# Mutating a minibinder against a bacterial HTH arsR-type domain-containing protein

The target is a bacterial HTH arsR-type domain-containing protein.

Target sequence: METDLALEALRALGHESRLAAFRQLVQAGADGLSVGELRERLQLPPATLSAHLNVLRAAGLVGDVREGRVIRVRADYTRMNDLLAYLTENCCQGAACGPDLSCPPRKTPGVR

Starting binder sequence: PSLKEMMRAQTARELKGYEEFAEELESPELKIMMDIVIDFYDMVLVQLENPKIEVDEALLLQYKRTRKLGRMVGRLVMELDREERRRKQ

Co-folded model of the target and the binder:
């Protein structure tokens, strides 16, 4: 089952630096980023970034692409879609979503 | 406007709203929860902004699920933020 995998993914994302790293990789799209580029953007020590990337890799949230001697890191959109499906599988439990199946606050809190 | 452009504009609008909401939160845990939603929105937006990517069934499903997640988590975070502020007063 996917519960253990989903928990690993959530634990991997539940850290400020790892979430920031993941966001940079998402924003880079299919091309991803080299480890050096990612380190420059995040201003993290190399060993710290390496440890965070290993956690993300173990959770399947990122993958490596070898480009000659350079390794580029990419967000795994398929794995994130699987996590998204898991998290939304029981959203609102059908009954909790209200009559129109819309569950959000009436307004996004950051939108006036 | 094309379906893709309508989806892009809606995604960008909602993403901006969630980013602004996350900036207002004081709790690091609540910020992390909203940042996860923001990451899902970014994944959709990057694809919708890429002219080489067509909207297929998978992308449409990802778009719909991301918006559902945003509504679900946004409501939870807002309730938790309200409860946390109540306890401080």
């Amino acid at each position: 089952m996917e519960t253990d995998l989903a928990l690993e993914a959530l634990r991997a994302l539940g850290h400020e630096s790892r979430l920031a790293a993941f966001r940079q990789l998402v924003q880079a799209g299919a091309d991803g980023l080299s480890v050096g580029e990612l380190r420059e953007r995040l201003q993290l020590p190399p060993a710290t970034l390496s440890a965070h990337l290993n956690v993300l890799r173990a959770a399947g949230l990122v993958g490596d692409v070898r480009e000659g001697r350079v390794i580029r890191v990419r967000a795994d959109y398929t794995r994130m879609n699987d996590l998204l499906a898991y998290l939304t599988e029981n959203c609102c439990q059908g009954a909790a979503c209200g009559p129109d199946l819309s569950c959000p606050p009436r307004k996004t809190p950051g939108v006036r | 406007p094309s379906l893709k452009e309508m989806m892009r504009a809606q995604t960008a609008r909602e993403l901006k709203g969630y980013e602004e909401f996350a900036e207002e939160l004081e709790s690091p845990e609540l910020k992390i929860m909203m940042d996860i939603v923001i990451d899902f929105y970014d994944m959709v937006l990057v694809q919708l902004e890429n002219p080489k990517i067509e909207v297929d069934e998978a992308l449409l499903l990802q778009y719909k699920r991301t918006r559902k997640l945003g509504r679900m988590v946004g409501r939870l975070v807002m309730e938790l933020d309200r409860e946390e502020r109540r306890r401080k007063q």

Every structure and effect here comes from a computer model's assessment of the interface, not from measurement.

## Gln62Tyr/Met72Leu

Both mutations sit in binder helix 3. The starting design, our first incumbent, cannot be placed reliably on the target, so its contacts are unknown. Predicted affinity decreases. The mutant's placement is also uncertain, so contacts cannot tell us whether the aromatic ring or the branched leucine is responsible.

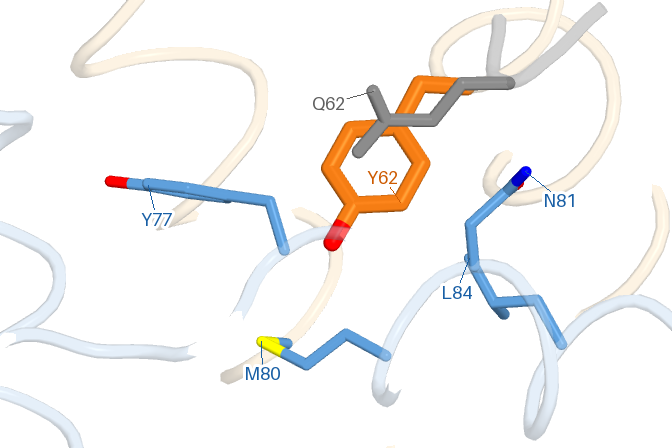
Gln62Tyr, with the old side chain gray, the new one orange, and target Tyr77, Met80, Asn81 and Leu84 blue. Here and below, any dashes link polar atoms that lie close in one sampled model; some don't hold up in repeat predictions, and the text doesn't count them.

## Ile38Trp/Val46Asn

In binder helix 2, one hydrophobic side chain grows much larger and another turns polar. The pair is predicted to be damaging. No dependable binding mode emerges, though asparagine's low helix propensity could contribute to the loss.

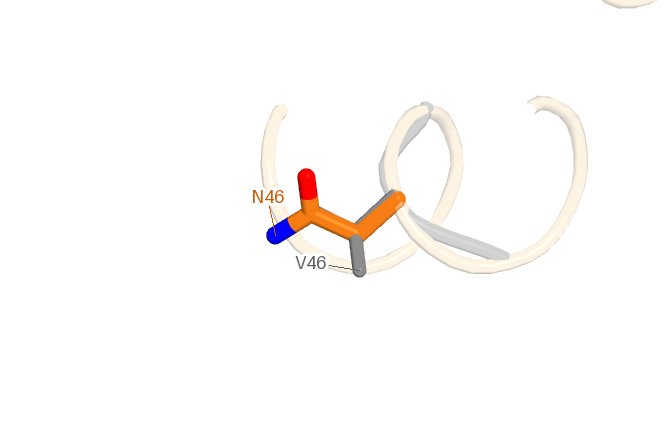
Val46Asn, with the old binder overlaid on the new pose and no target residue close enough to draw.

## Phe40Val/Lys68Gln

This mutant removes an aromatic ring from helix 2 and a positive charge from helix 3. Predicted affinity decreases relative to the start. The complex remains unresolved, and either change could carry the cost.

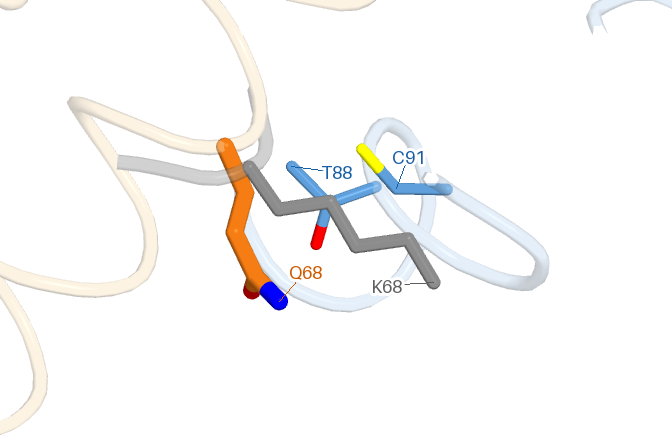
Lys68Gln beside target Thr88 and Cys91.

## Arg75Glu

A single mutation reverses a charge in helix 3. It is predicted to be tolerated, but brings no clear gain and is not kept. The binder still lacks a settled position, suggesting that this charge is not the main obstacle.

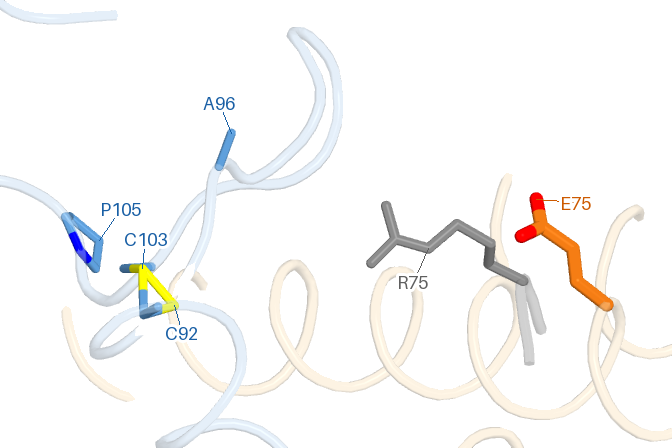
Arg75Glu with target Cys92, Ala96, Cys103 and Pro105.

## Thr66Trp/Gly74Leu

Two small residues in helix 3 become bulky and hydrophobic. The combination is predicted to be damaging. There are no trustworthy contacts to interpret, but added hydrophobic surface generally helps only where it finds a matching shape.

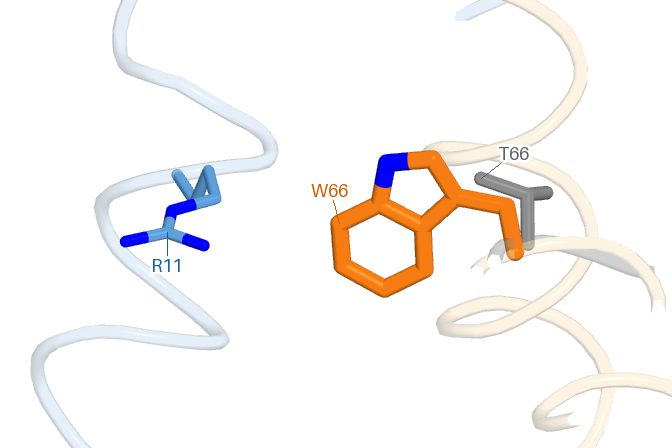
Thr66Trp near target Arg11, with the old binder overlaid on the new pose.

## Glu20Tyr/Met43Asn

Helix 1 trades an acid for an aromatic residue, while helix 2 trades methionine for a short amide. Predicted affinity decreases. The docking stays uncertain, so the loss of methionine's flexible nonpolar chain is only one possible cause.

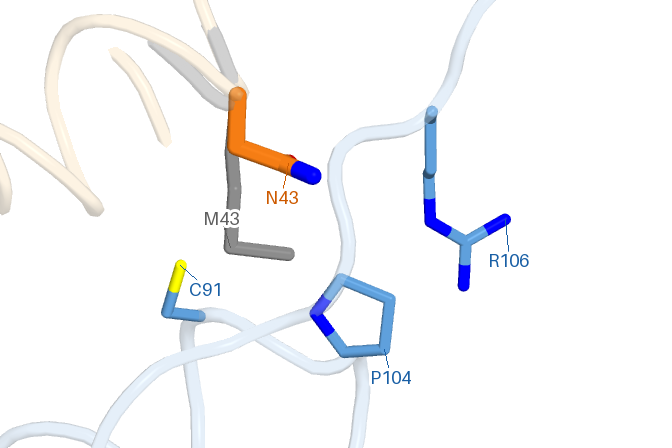
Met43Asn with target Cys91, Pro104 and Arg106, the old binder superposed on the new pose.

## Ile36Val/Arg65Trp

Here a helix 2 side chain loses one carbon, and a helix 3 arginine becomes a large aromatic. The result is a decrease in predicted affinity. Neither design docks convincingly, which leaves the reason open.

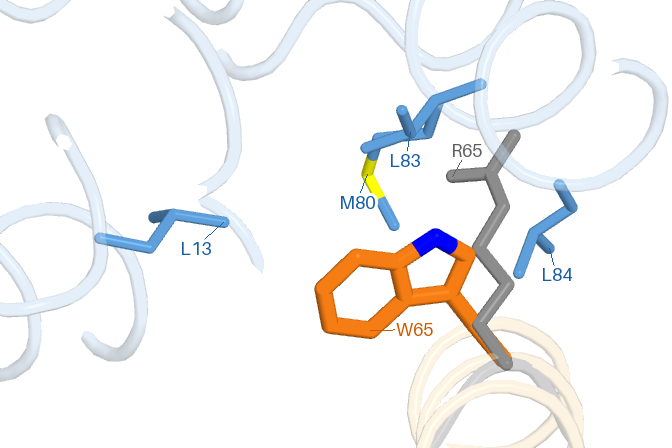
Arg65Trp with target Leu13, Met80, Leu83 and Leu84, the old binder superposed on the new pose.

## Asp35Gly

This mutation removes an acidic side chain from helix 2 of the starting design. Predicted affinity increases sharply, and the mutant becomes the incumbent.

The binder now takes a well-defined position, with Gly35 just grazing target Leu19. Glycine offers almost nothing to pack with, so the benefit probably comes from what is gone. Aspartate may have crowded the approach of the helix, or had to shed water beside a hydrophobic residue, which is costly for a charged group.

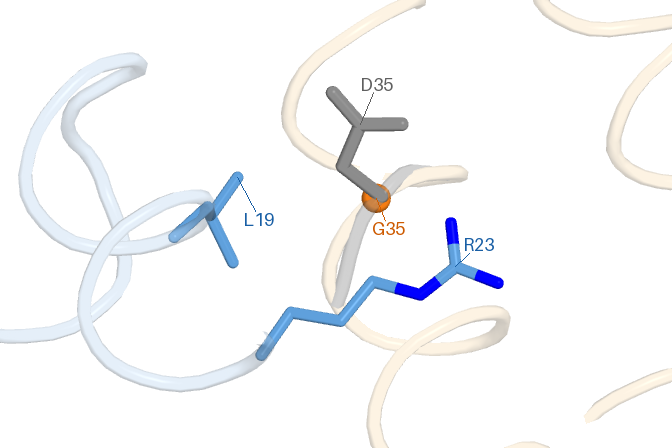
Asp35Gly beside target Leu19 and Arg23.

## Tyr63Phe

Binder Tyr63, in helix 3, makes no consistent contact with the target, and phenylalanine removes only its hydroxyl. The change is predicted to be severely damaging. The defined binding mode disappears. Interface contacts do not explain this, though the hydroxyl might help organize the binder's own helices.

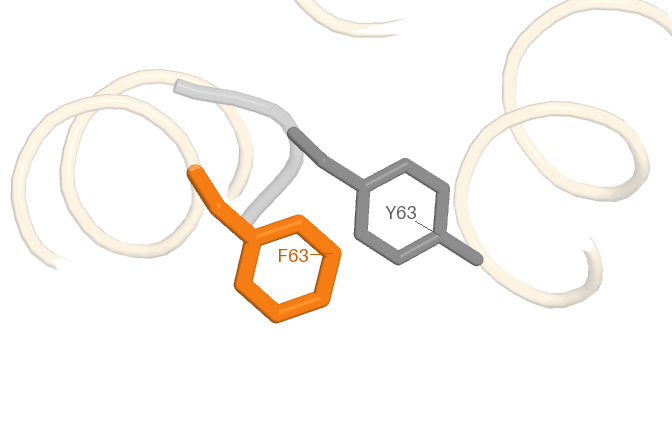
Tyr63Phe, with no target residue close enough to draw.

## Gln47Trp/Arg65Glu

Binder Gln47 in helix 2 rests against target Tyr77, while Arg65 in helix 3 lies across target Leu84, Ala85 and Thr88. Predicted affinity decreases steeply, and the mutant cannot be placed reliably. Tryptophan may be too bulky, and glutamate shortens the packing surface while putting negative charge near target Glu89. This pair cannot separate those effects.

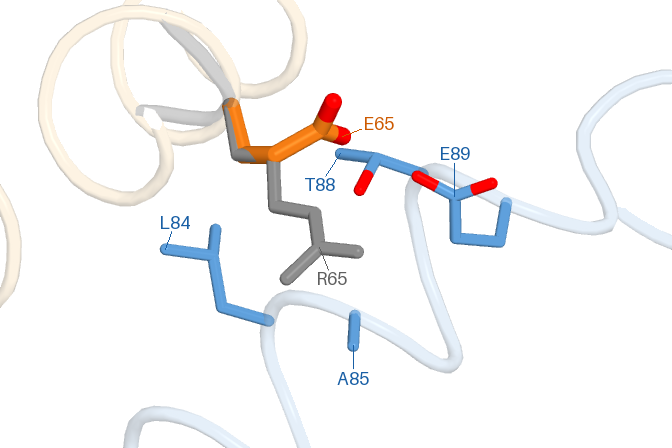
Arg65Glu overlaid on the earlier pose, with target Leu84, Ala85, Thr88 and Glu89.

## Gly17Ala/Leu76Tyr

Neither binder Gly17 in helix 1 nor Leu76 in helix 3 touches the target consistently. Mutating them together is predicted to be advantageous, and both changes join Asp35Gly in the incumbent.

The new residues make no persistent target contacts either, so the benefit looks indirect. Alanine favors a helix more than glycine does and may steady the fold, but neither mutation is tested alone.

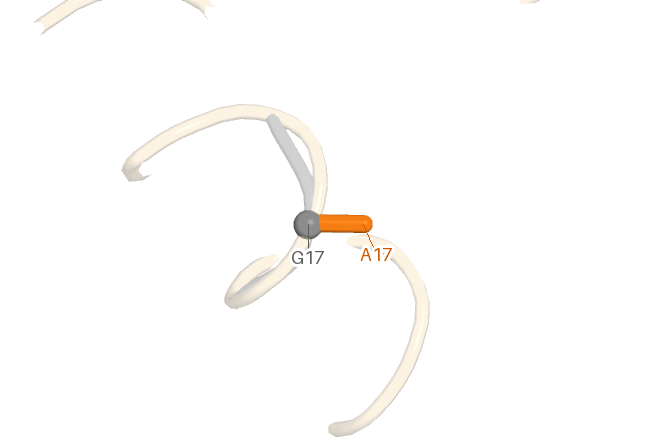
Gly17Ala, with the old binder overlaid on the new pose and no target residue within drawing range.

## Leu15Trp

Binder Leu15 in helix 1 only brushes target Arg23. With tryptophan there, predicted affinity decreases. The larger ring still makes only glancing contact, and binder Ile38 loses its packing against that same arginine. The extra bulk seems to disturb a neighboring contact without supplying a replacement.

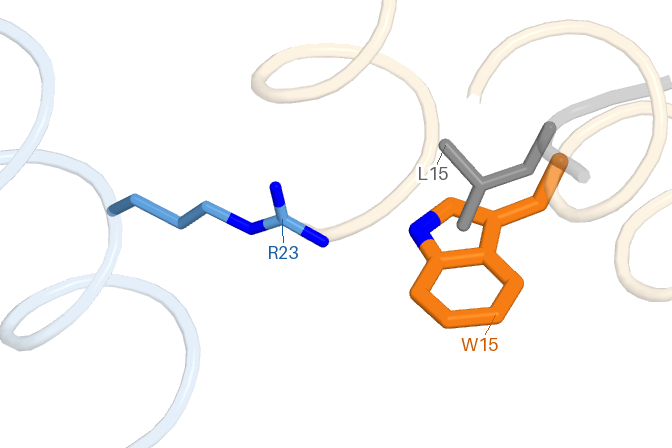
Leu15Trp beside target Arg23.

## Gln47Trp

This helix 2 mutation now comes alone, replacing the glutamine that leans on target Tyr77. It is predicted to be strongly damaging. Tryptophan still meets Tyr77, so a lost partner is not the explanation; the site may prefer a slimmer or more polar residue. This mutation could account for the Gln47Trp/Arg65Glu result, leaving the cost of that charge reversal unknown.

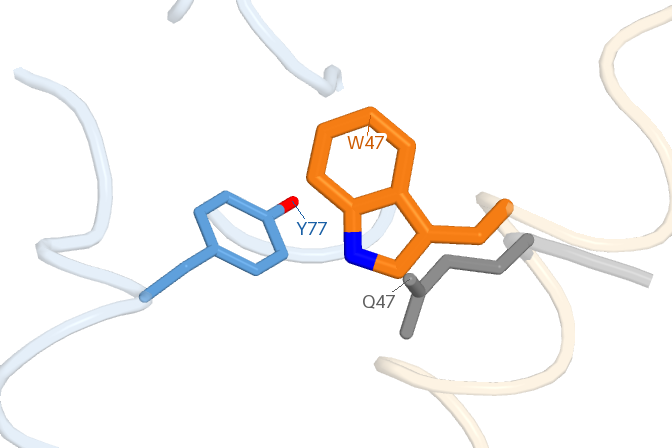
Gln47Trp beside target Tyr77.

## Asp39Trp/Met43Ile

In helix 2, binder Asp39 sits against target Phe22 and Arg23, and Met43 reaches target Val26, Tyr77 and Met80. A large decrease in predicted affinity follows, and the docking becomes uncertain. Tryptophan may overfill its site, or the branched isoleucine may lack methionine's reach. The latter would also fit the earlier loss with Glu20Tyr/Met43Asn.

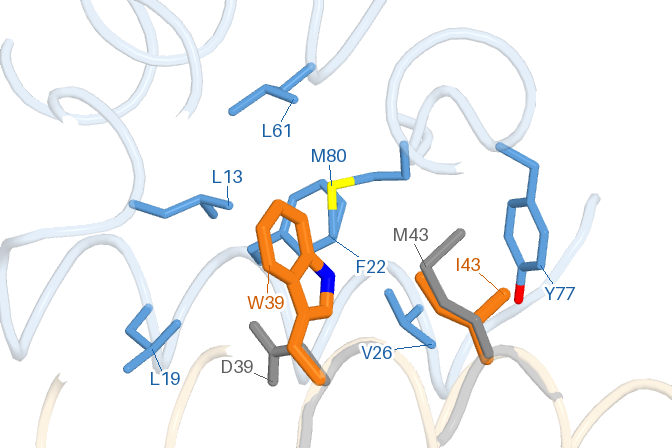
Asp39Trp/Met43Ile overlaid on the earlier pose, with target residues including Phe22, Val26, Tyr77 and Met80.

## Ile32His/Gly35Trp

Binder Ile32 contacts target Gly14 and Leu19, and Gly35, one turn along helix 2, lightly touches that leucine. The pair is predicted to be highly damaging.

His32 hydrogen bonds to the backbone of target Leu13 and lies against Gly14, His15 and Leu19, while Trp35 presses on Leu19. Farther along, however, binder Asp42 loses its hydrogen bond to target Gln27. Bulk at one end plausibly shifts the whole helix, so new local contacts can come with a poorer overall fit.

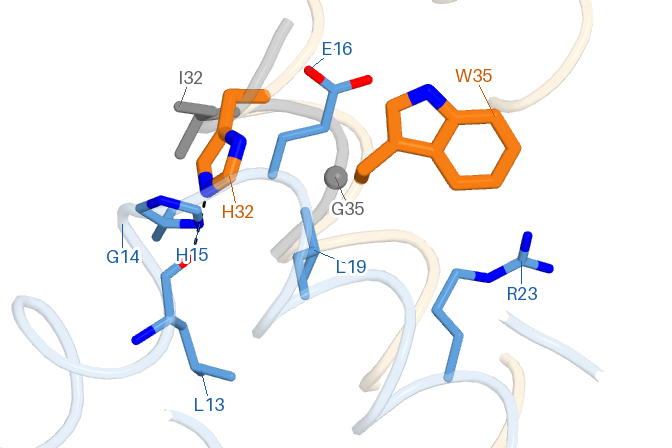
Ile32His/Gly35Trp with target Leu13, Gly14, His15, Glu16, Leu19 and Arg23.

## Ile32Met/Phe40Asp

Both sites are in helix 2, where Ile32 meets target Gly14 and Leu19, and Phe40 nestles against target Met80, Leu83 and Leu84. Predicted affinity decreases greatly, and no reliable pose remains. Putting a carboxylate into that hydrophobic patch is the likelier cause, although Ile32Met may contribute.

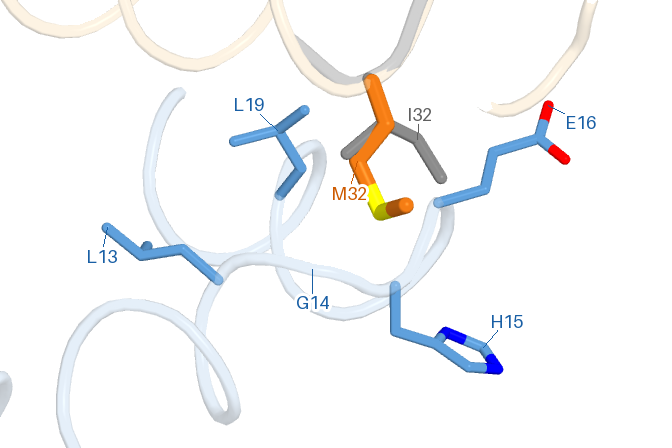
Ile32Met overlaid on the earlier pose, with target Leu13, Gly14, His15, Glu16 and Leu19.

## Lys68Leu

Binder Lys68 in helix 3 hydrogen bonds to the backbone of target Thr88 and packs against Thr88 and Cys91. Leucine is predicted to be tolerated, leaving the incumbent in place. It retains only the packing with Thr88. The hydrogen bond therefore seems to add little, perhaps because water can satisfy the same groups.

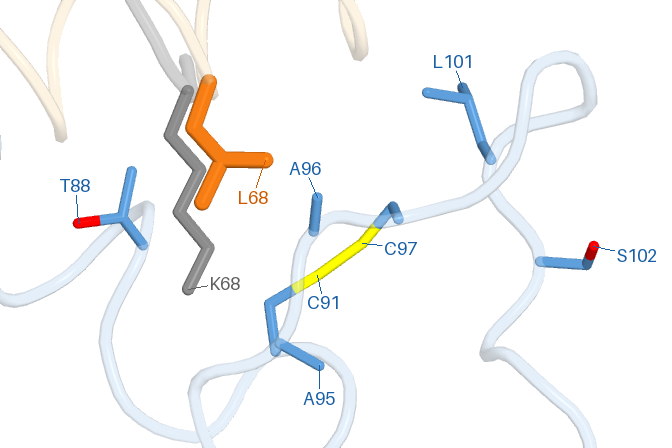
Lys68Leu with target residues including Thr88, Cys91 and Leu101.

## Asp39Val/Glu79Arg

Binder Asp39 in helix 2 lies against target Phe22 and Arg23, whereas Glu79 in helix 3 has no regular target partner. Predicted affinity increases substantially, and both mutations enter the incumbent.

Val39 keeps the same partners, and Arg79 just reaches target Asp100 and Leu101. Binder Ile32 also gains packing with target His15 and Glu16, as does Ile36 with target Leu19. A compact nonpolar valine may suit Phe22 better than an acid does, seating the helix without the bulk of the tryptophan tried earlier. Arg79 may add attraction to Asp100, so the credit belongs to the pair.

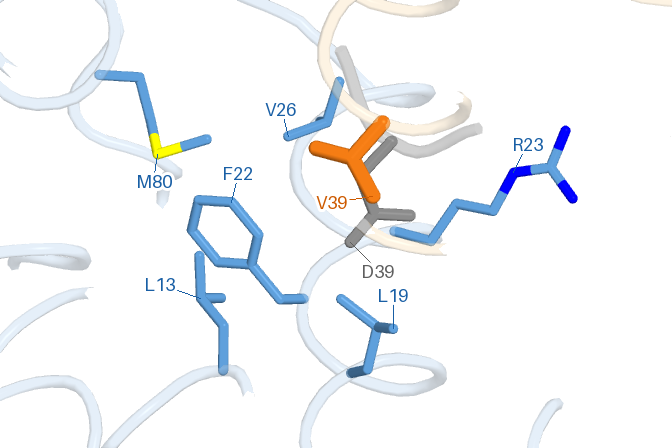
Asp39Val with target Leu13, Leu19, Phe22, Arg23, Val26 and Met80.

## Tyr76Glu/Met78Arg

In helix 3, binder Tyr76 now skims target Leu101, while Met78 has no lasting target contact. Making both charged leaves predicted affinity essentially unchanged, and the incumbent stays. Neither new residue engages the target consistently, suggesting that these positions, and the light touch on Leu101, matter little here.

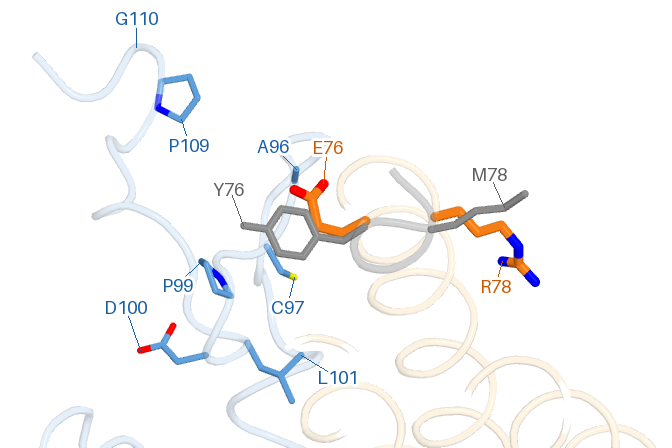
Tyr76Glu/Met78Arg with target residues including Pro99, Asp100 and Leu101.

## The final design and what the target wants

The best design carries Gly17Ala/Asp35Gly/Asp39Val/Leu76Tyr/Glu79Arg. Its predicted affinity is far above that of the start, and its interface is modelled with confidence.

Final binder sequence: PSLKEMMRAQTARELKAYEEFAEELESPELKIMMGIVIVFYDMVLVQLENPKIEVDEALLLQYKRTRKLGRMVGRYVMRLDREERRRKQ

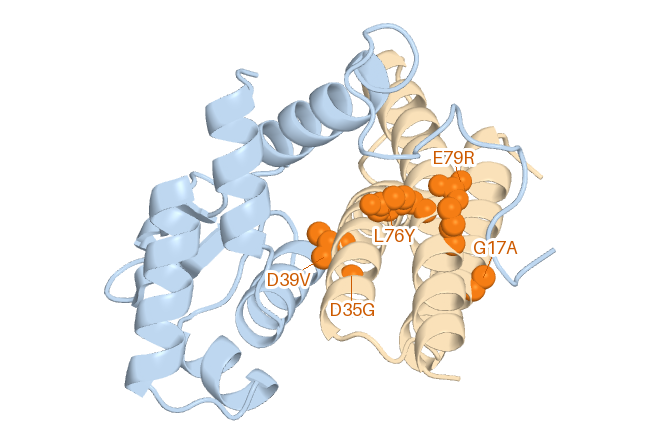
The final complex, with the target pale blue, the binder pale orange, and side chains that differ from the start as orange spheres.

The predictions favor a closely fitting, mostly hydrophobic face on binder helix 2. Ile32 covers target Gly14, His15 and Glu16, and Ile36 meets target Leu13 and Leu19. Phe40 lies on target Met80, Leu83 and Leu84, while the flexible Met43 reaches target Val26, Tyr77 and Met80. Between them, small uncharged residues are favored: glycine at 35, the clearest single gain, and valine at 39.

Polar contacts border this face. Binder Glu19 and Asp42 form salt bridges with target Arg23, and Asp42 hydrogen bonds to target Gln27. Binder Ile38, Val46 and Gln47 rest against target Arg23, Gln27 and Tyr77, respectively.

On helix 3, Gln62 hydrogen bonds to target Asn81, and Arg65 combines packing with a salt bridge to target Glu89. Nonpolar Leu69 covers target Leu84, Leu87 and Thr88, and Met72 meets target Cys91 and Pro104. Position 68 accepts lysine or leucine. Most of these roles come from the modelled structure and are not isolated by single mutations.

The predictions argue against aspartate at binder position 35, tryptophan at 15 or 47, and removing the Tyr63 hydroxyl. Paired mutants also caution against tryptophan at 35 or 39, acids at 39 or 40, and shortening Met43. Overall, they favor letting helix 2 settle closely against the target over enlarging its side chains.